An arginine projects from a β-strand of a bacterial acyl-CoA thioesterase, a charged landmark among the leucines of the site considered here. The binder is a 64-residue miniprotein that lays one of its own strands alongside. All structures and outcomes below come from computation, and no affinity has been measured.

Target sequence: MTEMVLPNDANIHGSVLGGRVMHLVDICGAIAANRHSGSGVVTAAVDEIEFLHPVPVGHLLLLRGSVNFASRTSMEVGVKVWSENPRTGERLHTSSAYLTFVAVDREGNPVPVPPALAETEDERRRYAGAEERRALRLRNREQKKARRAAAEKGRR

Starting binder: GDVPIFAVLITVDDKDSDKDEKYYVLELYKDEETDEYYTETKEMTEEEYEKEYEKVKEELIKLN

Backbone model:
Amino acid sequence: MTEMVLPNDANIHGSVLGGRVMHLVDICGAIAANRHSGSGVVTAAVDEIEFLHPVPVGHLLLLRGSVNFASRTSMEVGVKVWSENPRTGERLHTSSAYLTFVAVDREGNPVPVPPALAETEDERRRYAGAEERRALRLRNREQKKARRAAAEKGRR
Amino acid sequence: GDVPIFAVLITVDDKDSDKDEKYYVLELYKDEETDEYYTETKEMTEEEYEKEYEKVKEELIKLN
Repeated sequence: MTEMVLPNDANIHGSVLGGRVMHLVDICGAIAANRHSGSGVVTAAVDEIEFLHPVPVGHLLLLRGSVNFASRTSMEVGVKVWSENPRTGERLHTSSAYLTFVAVDREGNPVPVPPALAETEDERRRYAGAEERRALRLRNREQKKARRAAAEKGRR
Repeated sequence: GDVPIFAVLITVDDKDSDKDEKYYVLELYKDEETDEYYTETKEMTEEEYEKEYEKVKEELIKLN
């Protein structure tokens, strides 16, 4: 896929391209994961992304990243994106994303991460949601493996 | 030096910090020699972040 980069970072409809927003989301998520783990991180999955509204050209972009869940070497980070009209101060929640990162050493090997402590009601809710998303991702991977194995047997 | 084309304001939750939050600015640049885009991320204090937020607002108003 070829991504077009415009000088004013806009498409023909006067908004920021979705691919650009996705890149910013990944960077924000990596920062959050790096802070939590104390190590380098790599993006392992984009578990869910919602584009609720386009981001108008000329608005501020505000991102917030939170580590929702951690397993032994991986973390789920939730990222929310707002746009703000600089003239009025009006903010609009434009995107949400959930990404999975793996902590790695300088050689690229997975390393353990600290647990994600869910102390507030909101944190417990995000933790539970992340557990459900992870379980679904793992089920989907098992289903894909079964389909590939069946297809390979059918070709033999 | 290079002038950023675009700046994004980032907050991450961080329970190990005094305020449970850390602040960053991500700046988008264009390398005039390669004609390629690159980003730089800078961690900021809360005070620096608030100043950058106001600065970006003013710049956007001037450009638009």

In the starting model, the binder's first strand pairs with the backbone of target Leu61, Leu63 and Gly65, next to that arginine, Arg64. The binder's sheet covers a target helix bearing Leu24, Ile27 and Ile31, while its own helix rests on target Leu60 and Pro86. Each candidate makes substitutions in the binder and is compared with the running best, initially this design.

The first candidate changes aspartate 13 to methionine and leucine 26 to valine, and computed binding goes down sharply. Met13 keeps the backbone hydrogen bond to target Gly65 but gives up the salt bridge to Arg64 and the hydrogen bond to Ser66. The shorter Val26 still touches target Ile27 but no longer Leu24, and the binder's first strand loses contact with target Leu61. Either substitution could be responsible.

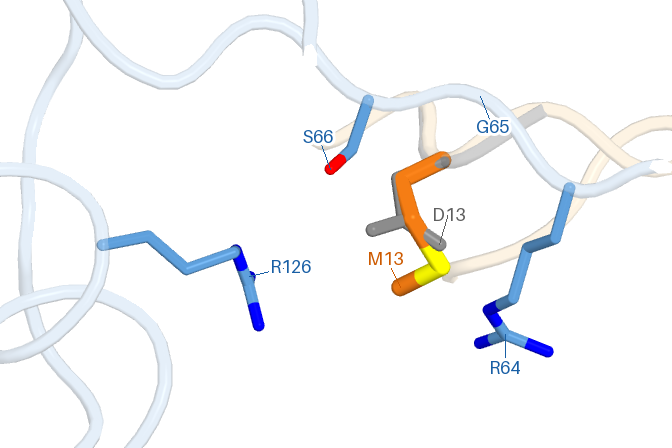
Aspartate 13 to methionine beside target Arg64, Gly65 and Ser66, with the old side chain gray, the new one orange and target residues blue. Throughout, dashed lines are the polar contacts of just the one model drawn; the description keeps to bonds found in a majority of the models.

Valine 12 to isoleucine with aspartate 13 to asparagine is predicted to destabilize the complex greatly. Ile12 meets the same target residues as valine: Ile31, Ala32 and Gly65. Asn13 resembles aspartate in shape but is neutral, and its lost bonds to target Arg64 and Ser66 are the likelier cause.

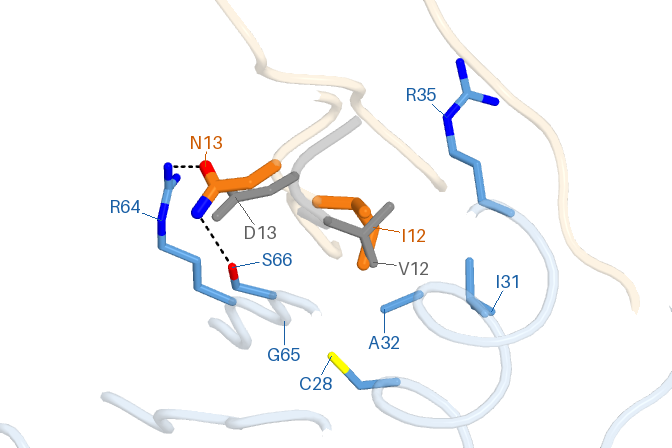
Valine 12 to isoleucine and aspartate 13 to asparagine, near target Ile31, Ala32, Arg64 and Ser66.

Pairing aspartate 13 to asparagine with glutamate 43 to isoleucine is predicted to impair binding. Position 13 sheds the same bonds, and Ile43 cannot keep glutamate's salt bridge to target Arg35. New contacts elsewhere, including a hydrogen bond from binder Tyr53 to target Arg91, may cushion the loss.

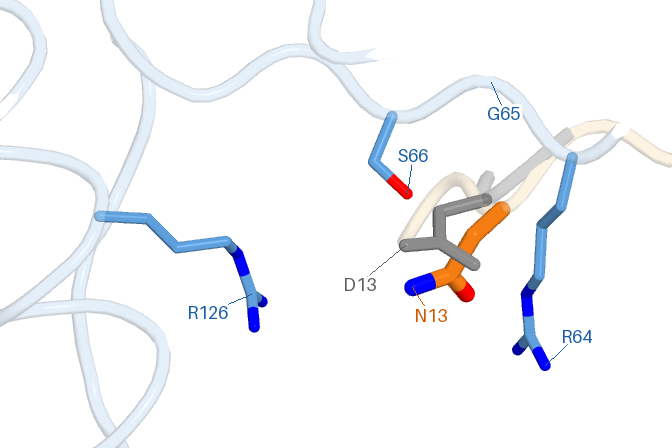
Aspartate 13 to asparagine, with target Arg64, Gly65 and Ser66.

With leucine 9 to aspartate and aspartate 20 to asparagine, computed binding drops steeply. Leu9 packs against target Leu62 and pairs with the backbone of Leu61 and Leu63. Asp9 bonds to the backbone of target Met1 instead, and the binder shifts. Position 20 has no lasting contact in either form, so the likely problem is a charge disrupting a nonpolar stretch of the paired strands.

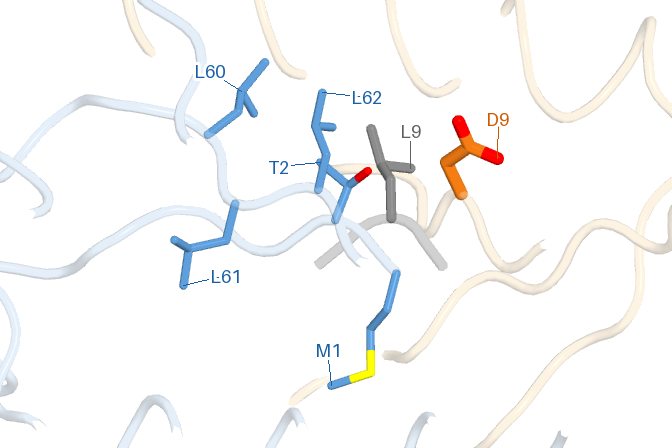
Leucine 9 to aspartate, with target Met1, Leu61 and Leu62.

Leucine 26 to phenylalanine plus tyrosine 53 to phenylalanine is predicted to impair binding severely. Phe26 retains target Leu24 and Ile27, though its bulk may fit less well. Phe53 stays on target Leu60 but lacks the hydroxyl that bonds to Glu84. Binder Lys57 gains a salt bridge to that glutamate, apparently without making up the difference.

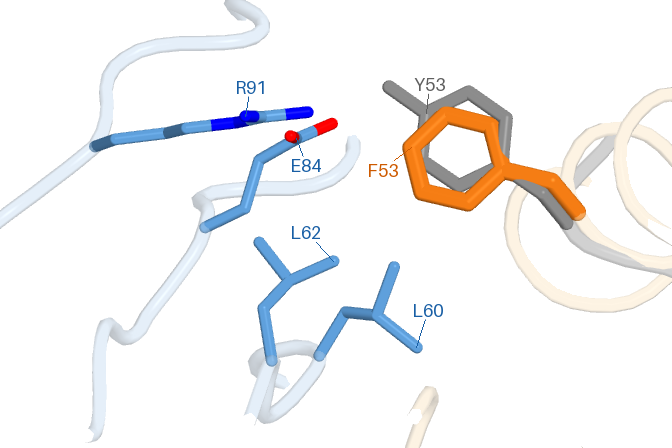
Tyrosine 53 to phenylalanine, near target Leu60 and Glu84.

Lysine 22 to arginine, on its own, is predicted to stabilize the complex. Both side chains lie against target Arg35 despite sharing its positive charge. Arginine's flat guanidinium group spreads that charge and can stack on another arginine, which may explain the gain, although no new contact appears. This candidate becomes the running best.

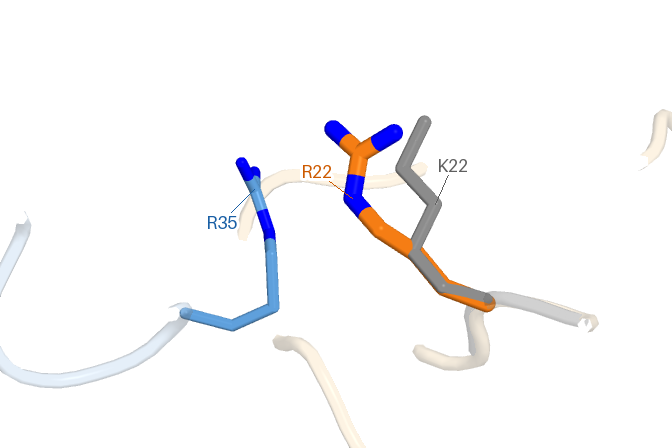
Lysine 22 to arginine, beside target Arg35.

Glutamate 59 to leucine leaves computed binding about level. The glutamate has no persistent partner, whereas leucine reaches target Met4. That added nonpolar contact seems to count for little, and the substitution is not kept.

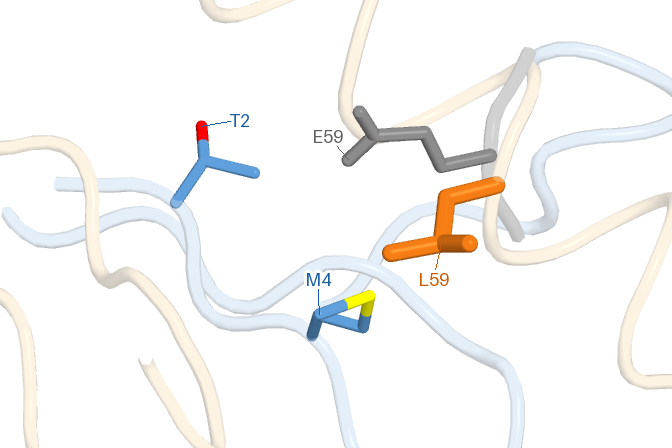
Glutamate 59 to leucine, near target Thr2 and Met4.

Isoleucine 10 to glutamate together with isoleucine 61 to leucine is predicted to destabilize the complex severely. In the running best, Ile10 sits on target Cys28, and Ile61 on target Pro86 and Arg87. The candidate cannot be placed with confidence, so its contacts are unknown. Burying a carboxylate at position 10 is the more suspect change on chemical grounds.

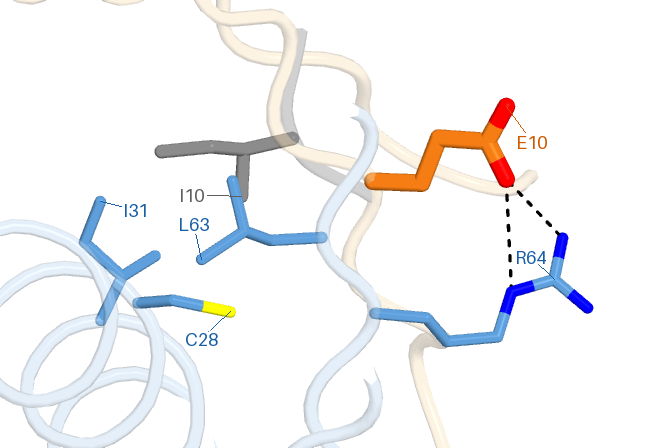
Isoleucine 10 to glutamate, with target Cys28, Ile31 and Leu63.

Aspartate 13 to asparagine, now with glutamate 59 to glutamine, sends computed binding far down. Here Asn13 does hydrogen-bond to target Arg64 and Ser66, while position 59 stays clear of the target. Binder Lys15 also loses its salt bridge to target Glu119. Although position 13 has not been changed alone, the pattern suggests that neutral hydrogen bonds cannot replace its charge.

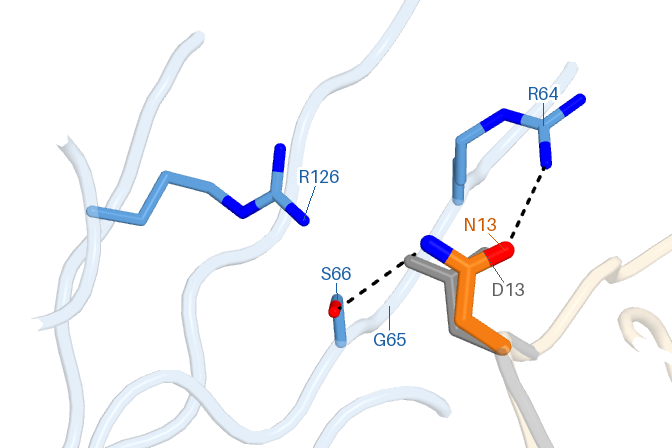
Aspartate 13 to asparagine, alongside target Arg64 and Ser66.

Lysine 57 to alanine and glutamate 59 to lysine together are predicted to weaken binding greatly. Lysine's long carbon chain lets position 57 pack on target Leu60 and Pro86, which alanine only grazes. Lys59 finds no steady partner. Lost packing is a plausible cause, but the charge reversal may contribute.

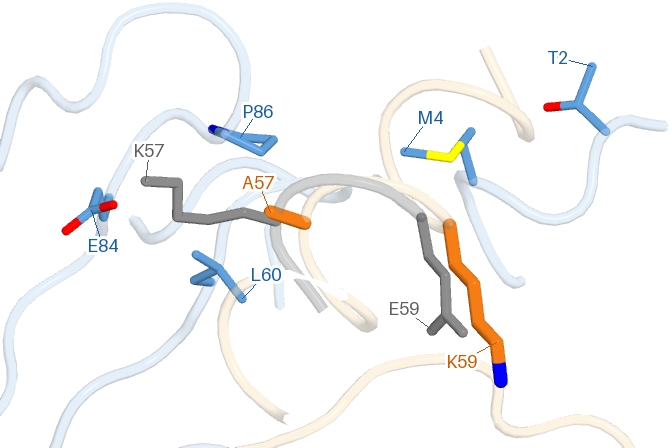
Lysine 57 to alanine and glutamate 59 to lysine, with target Met4, Leu60 and Pro86.

For phenylalanine 6 to glutamine with leucine 28 to isoleucine, computed binding goes up. Phe6, which rests on target Met4 in the running best, gives way to a glutamine that brushes Arg20 and Leu61. Position 28 goes from no stable contact to a faint one with target Leu24, and binder Tyr37 settles onto target Leu6. These small changes do not clearly explain the gain. Both substitutions are carried forward.

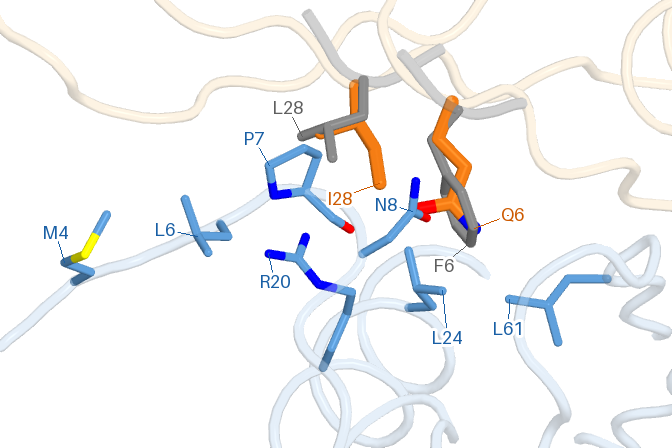
Phenylalanine 6 to glutamine and leucine 28 to isoleucine, near target Met4, Arg20, Leu24 and Leu61.

Tyrosine 53 to asparagine is predicted to destabilize the complex strongly. The small side chain hardly reaches target Leu60 and loses the hydrogen bond to Glu84, even as binder Lys57 again bridges to that glutamate. Taken with the phenylalanine candidate, this suggests that the site uses both tyrosine's ring and its hydroxyl.

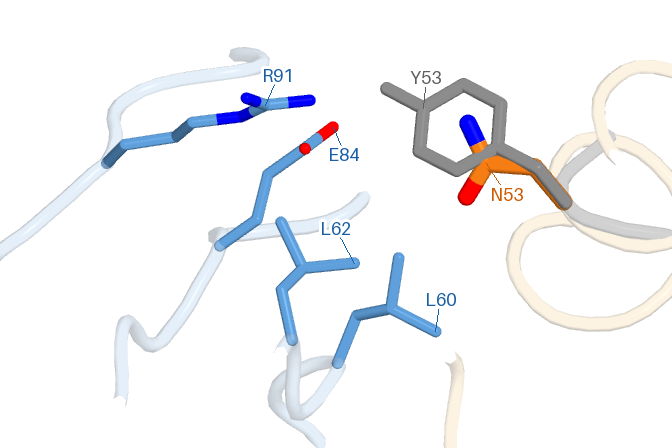
Tyrosine 53 to asparagine, with target Leu60 and Glu84.

Tyrosine 37 to glutamate with threonine 41 to valine is predicted to improve binding. Glu37 trades tyrosine's contacts with target Val5 and Leu6 for a salt bridge to Arg20, despite the like charge of target Asp9 nearby. Val41, like threonine, only skims target Ile27 and Ile31. The binder shifts, bringing its Val3 and Pro4 against target Val5 and Met4, with a new backbone hydrogen bond. The salt bridge and the shift may both help, and the pair joins the running best.

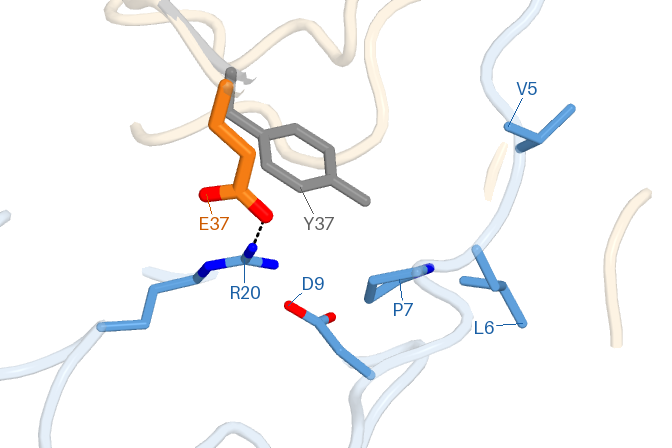
Tyrosine 37 to glutamate, with target Val5, Leu6, Asp9 and Arg20.

Threonine 11 to valine plus valine 12 to isoleucine makes little difference to computed binding. Val11 preserves the strand pairing and packs against target Arg64 where threonine hydrogen-bonds to it. Ile12 adds contact with target Gly65, while binder Asp14 loses its salt bridge to target Arg35. Gains and losses may cancel, and neither substitution is kept.

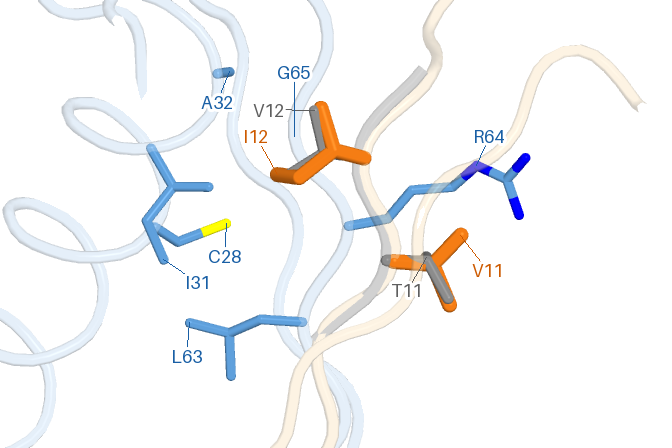
Threonine 11 to valine and valine 12 to isoleucine, near target Ile31, Arg64 and Gly65.

After leucine 63 to asparagine, predicted binding is essentially unchanged. The binder's leucine covers target Met4, Val5 and Leu6, whereas asparagine holds no contact, and binder Val3 and Pro4 also let go. This patch may therefore contribute little, which points toward the Glu37 salt bridge as a reason for the earlier gain. The running best keeps its leucine.

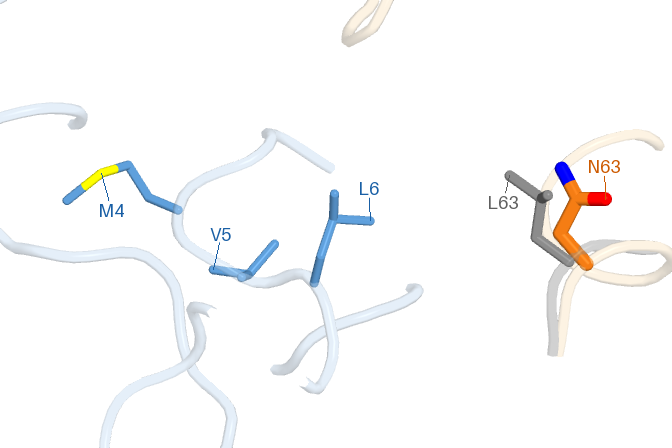
Leucine 63 to asparagine, with target Met4, Val5 and Leu6.

Valine 8 to lysine is predicted to impair binding heavily. Valine nestles against target Leu24 and Leu61. Lysine keeps Leu24 and forms a salt bridge with target Glu3, but leaves Leu61, and binder Val3 and Pro4 lose their contacts. An added ion pair seems a poor exchange for compact nonpolar packing here.

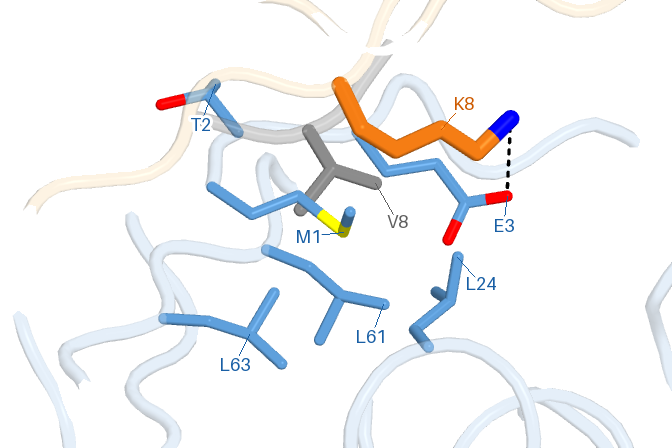
Valine 8 to lysine, with target Glu3, Leu24 and Leu61.

Valine 12 to isoleucine with tyrosine 29 to tryptophan neither raises nor lowers computed binding appreciably. Ile12 again extends to target Gly65 while keeping Ile31 and Ala32, and neither aromatic residue at position 29 engages the target. The running best stands.

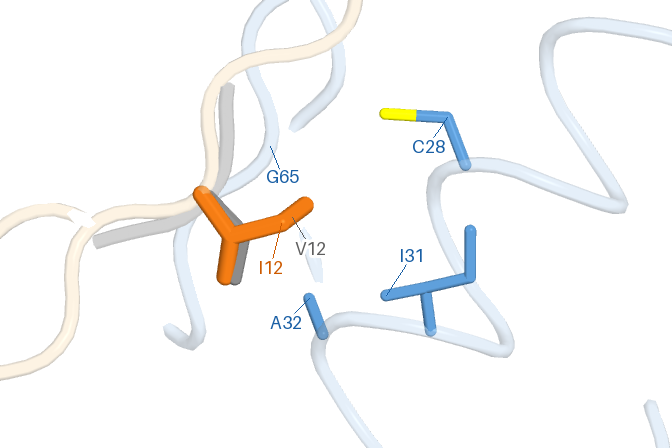
Valine 12 to isoleucine, with target Ile31, Ala32 and Gly65.

Combining valine 12 to isoleucine with lysine 51 to alanine also holds computed binding steady, and is not adopted. Position 51 has no regular target contact either way, and Ile12 packs as before. Its repeated tolerance suggests that asparagine 13 caused the loss when those two were paired.

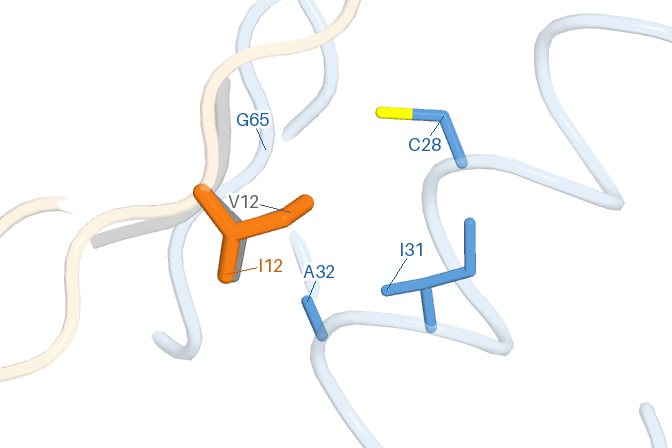
Valine 12 to isoleucine, beside target Cys28, Ile31, Ala32 and Gly65.

The best design overall carries lysine 22 to arginine, phenylalanine 6 to glutamine, leucine 28 to isoleucine, tyrosine 37 to glutamate and threonine 41 to valine. Its interface is modelled with confidence, and it is predicted to bind far better than the starting design.

Final binder: GDVPIQAVLITVDDKDSDKDERYYVLEIYKDEETDEEYTEVKEMTEEEYEKEYEKVKEELIKLN

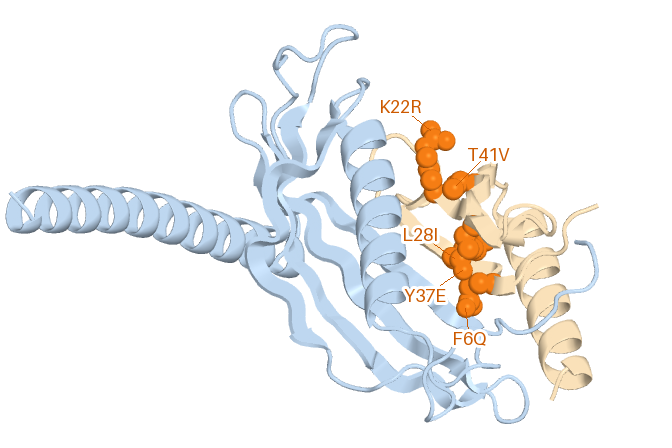
The final complex, with the target pale blue, the binder pale orange and the side chains that differ from the start as orange spheres.

Against this target, the predictions favor a binder strand paired with target Leu61, Leu63 and Gly65, with nonpolar side chains at binder positions 8, 9 and 10 and valine or isoleucine at 12. They favor aspartate at 13 facing target Arg64, arginine at 22 against target Arg35 and, with less certainty, glutamate at 37 near target Arg20. On the binder's helix, Tyr53 spans target Leu60 and Glu84, and the long Lys57 appears useful against target Pro86. Extra packing on target Met4 brings little predicted return. The changes to avoid are charges at positions 8 to 10, a neutral residue at 13, and shortened side chains at 53 or, probably, 57.